# Minibinder design against a Eubacteriales sigma-70 family RNA polymerase sigma factor

Target sequence: MPVQENNVKEQTWQDNQNKKDYLNGYLAAKRKEKMTLDQIQQLRLNEMCPSVKYDDMPHGSNITDMSGYAVKMDELMEELERDRLNAIEKYTEIYHKIKLVEDEREREILTYRYLLGERWEIICGIMGLSWRRIHQIHAKSLKNFKIA

Starting binder: MSAYDKLSELLEKFEKEAAKGTDEERIKVLKSTMEEARKLMKSIKESGELTKEERLQLQKEFVELLKMKMDEVTDEDVDELFDEFVKELKKDE

All structures were modelled and all binding effects predicted from those models, not measured.

## Trial 1: S8W/K20H/L65Y

The S8W/K20H/L65Y variant looked like a far worse binder in the predictions than the template (the best design so far, initially the starting binder). Binder S8, on helix 1, had rested against target W120 and hydrogen-bonded to W131 and H135. Binder L65, on helix 3, had met target W131, R132 and H135, while binder K20 only grazed target Q14. The variant could not be placed reliably. Large aromatics at 8 and 65 may have crowded the site around W131.

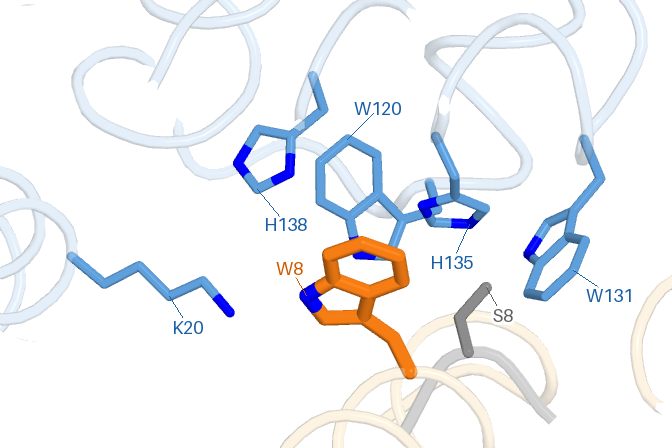
Binder S8W with target W120, W131 and H135, showing the old side chain in gray, the new one in orange and target residues in blue. Each close-up shows one of several predicted models, with close polar atoms joined by dashes; only those that persist from model to model count as bonds in the text.

## Trial 2: L11A/F62M/D71Y

Modelling of L11A/F62M/D71Y indicated severely impaired binding. Binder L11 and F62 had both lain against target W131, and the backbone of binder loop residue D71 had hydrogen-bonded to target K9. No dependable pose emerged. Shortening the leucine and removing the phenyl ring plausibly thinned the hydrophobic cover on W131, though D71Y may also have contributed.

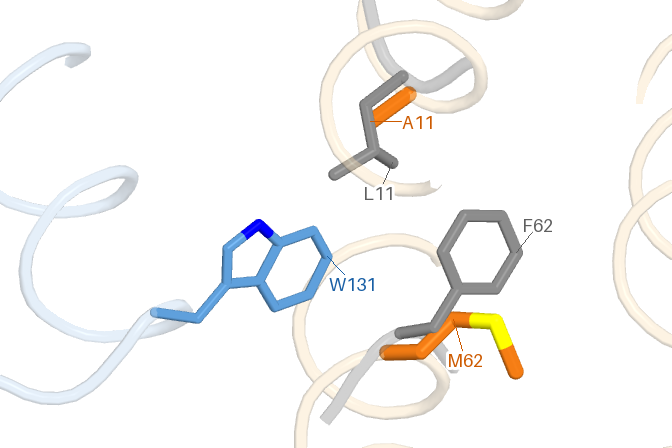
Binder F62M and L11A beside target W131.

## Trial 3: R26Y/F62E/E72Q

With R26Y/F62E/E72Q in place, the binder was predicted to fall far short of the template. Binder R26, on helix 2, had formed a salt bridge with target E10, while binder F62 and E72 had touched target W131 and W13, respectively. The variant's position on the target was uncertain. Tyrosine cannot form that salt bridge, and glutamate at 62 would put a charge on a hydrophobic face.

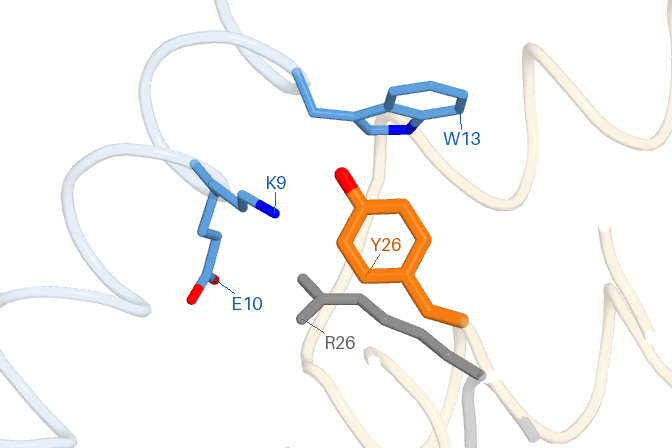
Binder R26Y near target K9, E10 and W13, with the variant overlaid on the template's pose.

## Trial 4: S8F/L11I/A18L

For S8F/L11I/A18L, computed affinity worsened sharply. These helix 1 substitutions removed the hydrogen-bonding hydroxyl of S8, reshaped L11 beside target W131 and enlarged A18, which had only brushed target W13. No trustworthy complex was obtained. Together with trial 1, this suggested little room for a ring at position 8, although neither trial changed it alone.

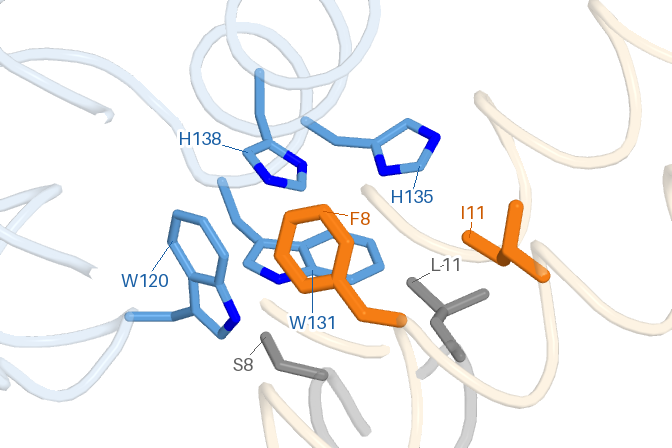
Binder S8F and L11I with target W120, W131 and H135.

## Trial 5: E64Y/L65M

The binder bearing E64Y/L65M was predicted to engage the target much less tightly than the template did. Binder E64 had paired with target R132, and neighbouring L65 had nestled against W131, R132 and H135. The model gave no firm placement. Losing the negative charge, or exchanging branched leucine for flexible methionine, could have loosened helix 3.

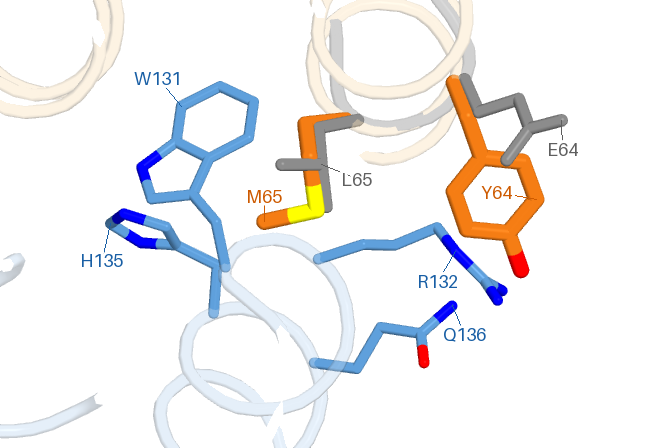
Binder L65M and E64Y near target W131, R132 and H135, overlaid on the template's pose.

## Trial 6: L7Y/K20Q

The L7Y/K20Q variant was modelled as a much poorer binder than the template. Binder L7 had sat against target W131, whereas binder K20 was marginal to the interface. The variant's binding mode was unresolved. Excess bulk beside W131 seemed the likelier cause, but the substitutions were not separated.

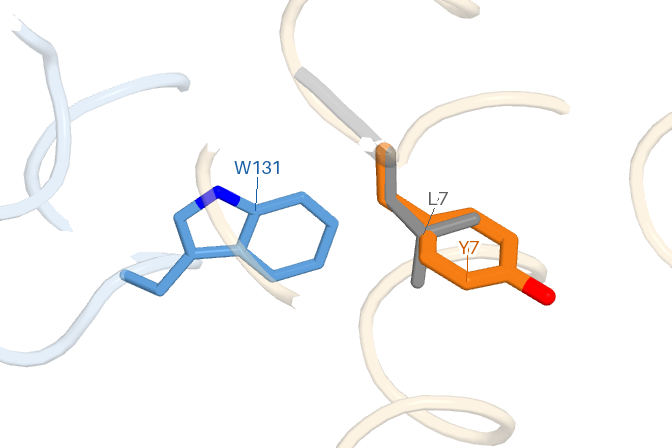
Binder L7Y beside target W131, overlaid on the template's pose.

## Trial 7: R26N/V73D

The computed result for R26N/V73D was greatly impaired binding. Asparagine lacks the charge and reach with which binder R26 had met target E10, and aspartate replaced the nonpolar loop residue that had leaned on target W13. No reliable arrangement was found. Either change could have weakened the hold on the target's N-terminal helix.

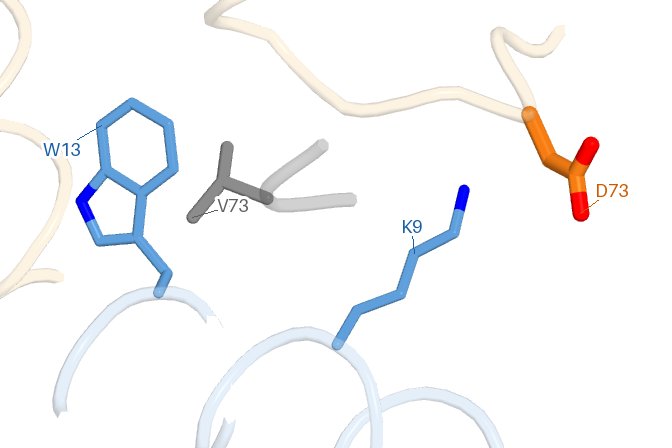
Binder V73D near target K9 and W13, overlaid on the template's pose.

## Trial 8: L50M/E61Y

With L50M/E61Y, the binder was expected to underperform the template by a wide margin. Binder L50, in a loop, had made no persistent target contact, while E61 on helix 3 had lain along target W131 and R132. The variant did not dock convincingly. Its position made E61Y the more natural suspect, since it removed an acid beside an arginine.

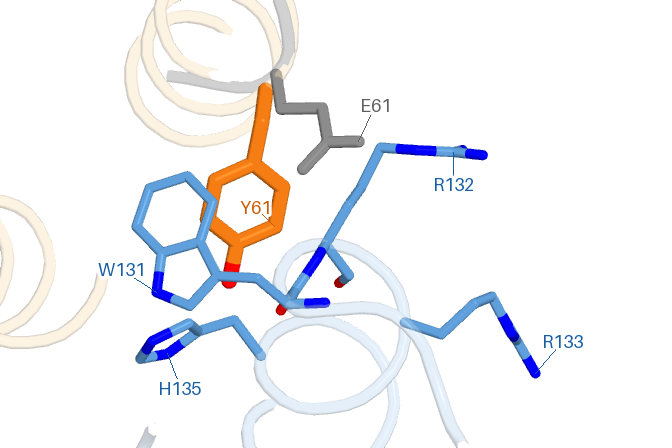
Binder E61Y near target W131 and R132, overlaid on the template's pose.

## Trial 9: L7A/V73M/K87E

For L7A/V73M/K87E, predicted affinity improved. Binder A7 still touched target W131, and M73 touched target W13 as valine had. Position 87, on helix 4, made no lasting contact with either side chain. Alanine may have eased the fit at W131, and methionine may have conformed better to W13, but the unchanged partners did not explain the gain. This variant became the template, carrying all three substitutions forward.

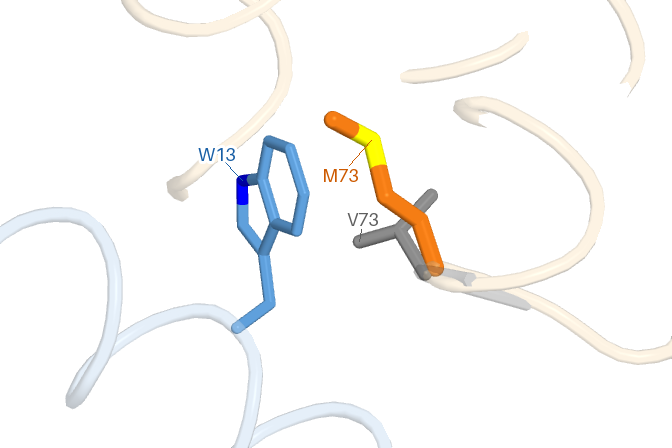
Binder V73M beside target W13.

## Trial 10: E61Y/E64D

The binder bearing E61Y/E64D was computed to engage the target far less tightly than the new template did. Yet binder Y61 still lay against target W131 and R132, and D64 kept the salt bridge to R132, so the contacts did not account for the drop. E61Y had now appeared in two unfavorable variants, though never alone.

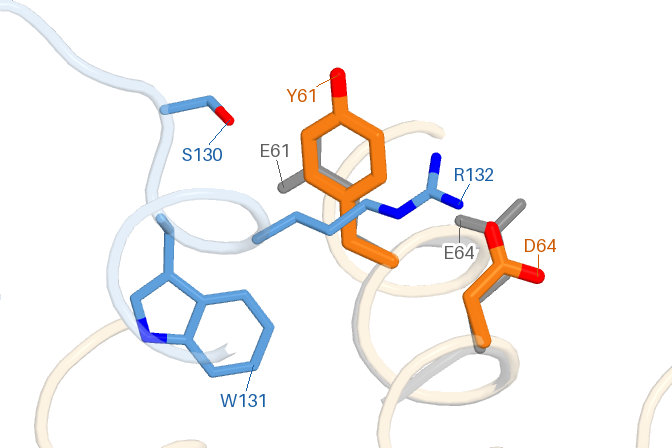
Binder E61Y and E64D with target S130, W131 and R132.

## Trial 11: E12D/E72Q/D75T

The E12D/E72Q/D75T variant looked like a far weaker binder in the model. Binder E12 had formed a salt bridge with target R113 and both hydrogen-bonded to and rested on W120. The shorter D12 lost these contacts and paired with target K20 instead. In the binder loop, the template's E72 and D75 had formed salt bridges with target K143 and K9, respectively, whereas Q72 and T75 merely skimmed K9. Both the reach and the charge of these acids may have mattered.

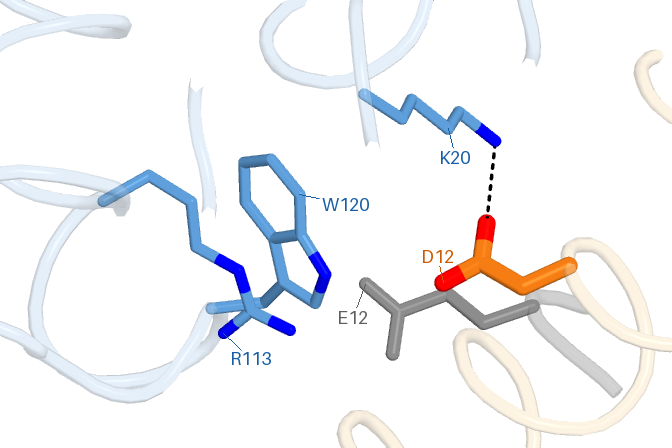
Binder E12D with target K20, R113 and W120.

## Trial 12: A19L/L65Q

Predictions for A19L/L65Q showed heavily impaired binding. Binder A19, on helix 1, had fitted against target Q17, and L65 had bridged target W131, R132 and H135. The variant had no well-defined pose. Leucine may have been too large at 19. Tyrosine, methionine and glutamine at 65 had all accompanied steep declines, consistent with a need for leucine's compact nonpolar shape.

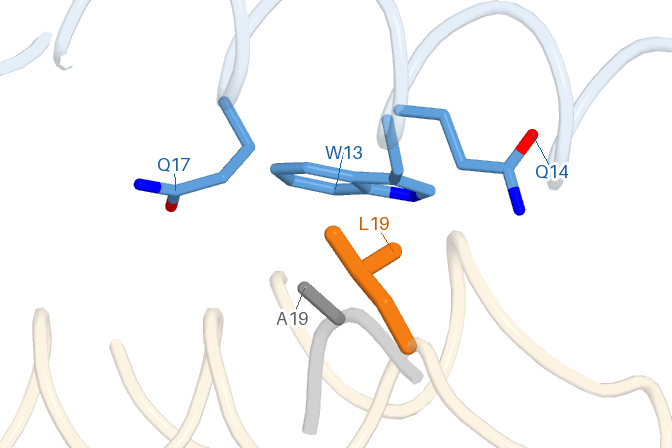
Binder A19L near target W13, Q14 and Q17.

## Trial 13: E64Y/E72L

With E64Y/E72L in place, the modelled binder trailed the template badly. The substitutions removed the binder acids that had paired with target R132 and K143, and no credible complex resulted. Lost charge complementarity was a plausible cause, although trial 10 showed that keeping an acid at 64 did not guarantee a good outcome.

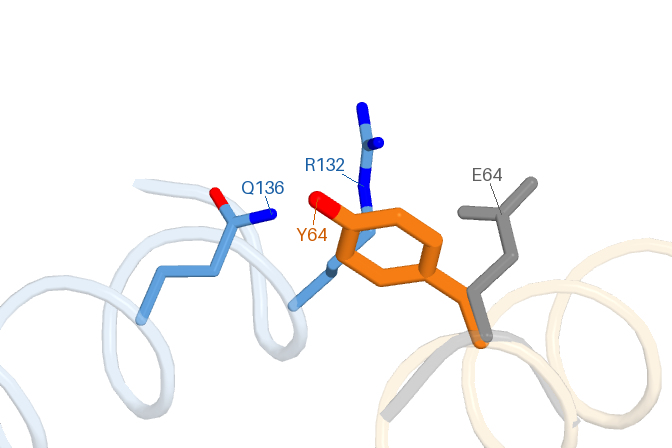
Binder E64Y near target R132 and Q136, overlaid on the template's pose.

## Trial 14: M68D/K69R

For M68D/K69R, computed affinity improved. Binder K69, on helix 3, had no stable contact in this template, whereas R69 hydrogen-bonded to the backbone of target H135. Position 68 only brushed target Q136 before and after. Elsewhere, binder L11 switched from target W131 to H135, and binder F14 and A18 settled against target W13. Binder M73 left W13, and D71 lost its backbone hydrogen bond to target K9. Arginine's long reach may have helped reseat the binder, though M68D could have contributed. Both substitutions were carried forward in the template.

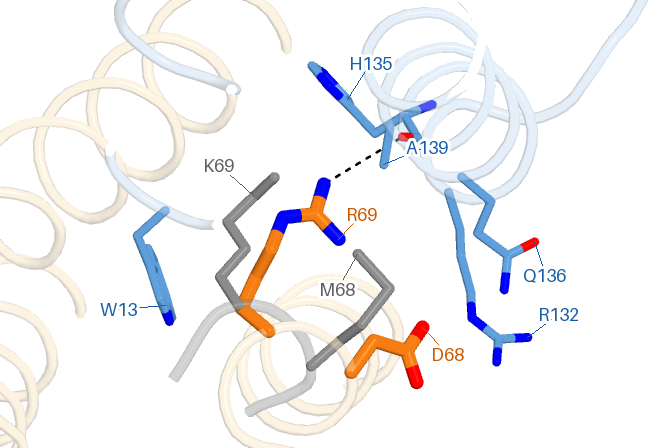
Binder K69R and M68D with target W13, H135 and Q136.

## Trial 15: F14L/R26V

The binder bearing F14L/R26V was predicted to engage the target much less tightly than the template did. Binder F14 and R26 both lay against target W13 in this template, and the variant could not be positioned with confidence. Phenyl and guanidinium groups offer flat surfaces to a tryptophan ring, which the smaller leucine and valine probably could not reproduce.

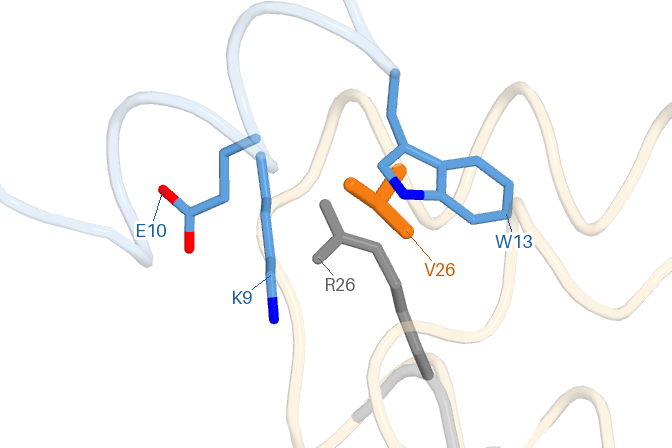
Binder F14L/R26V at position 26 near target K9, E10 and W13, overlaid on the template's pose.

## Final design and target preferences

The best design was the trial 14 variant, L7A/M68D/K69R/V73M/K87E relative to the start. It was predicted to bind far better than the starting binder, with a confidently modelled interface.

Final binder: MSAYDKASELLEKFEKEAAKGTDEERIKVLKSTMEEARKLMKSIKESGELTKEERLQLQKEFVELLKDRMDEMTDEDVDELFDEFVEELKKDE

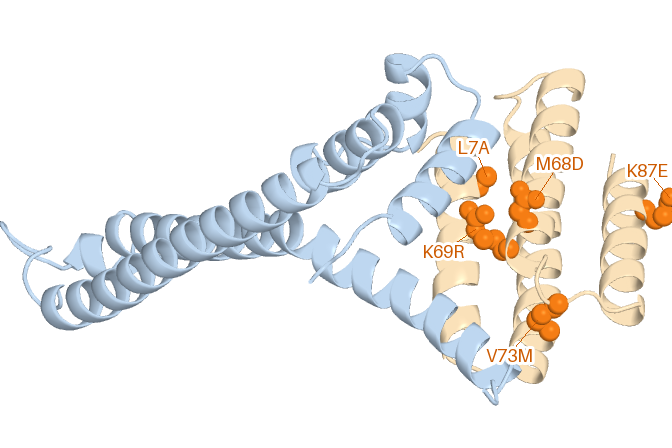
The final complex, with the target in pale blue, the binder in pale orange and side chains that differ from the start as orange spheres.

The predictions favored close, largely nonpolar packing around two target tryptophans. W131 was enclosed by binder Y4, A7, L58, E61, F62 and L65, with L11 on nearby H135. W13 was covered by binder F14, A18, A19 and R26. Small side chains suited positions 7, 8, 18 and 19, with serine at 8 hydrogen-bonding to target W131 and H135.

Around these patches, the favored design set acids against basic target residues: binder D5 with R119, E12 with R113, E15 with K20, and E61 and E64 alongside R132. Arginine at binder position 69 reached the backbone of target H135.

Because substitutions always came in groups, preferences at single positions remained inferences. The predictions argued against new aromatics at binder positions 7, 8, 61, 64 and 65, replacing F14, R26, F62 or L65, and shortening or neutralizing the interface acids.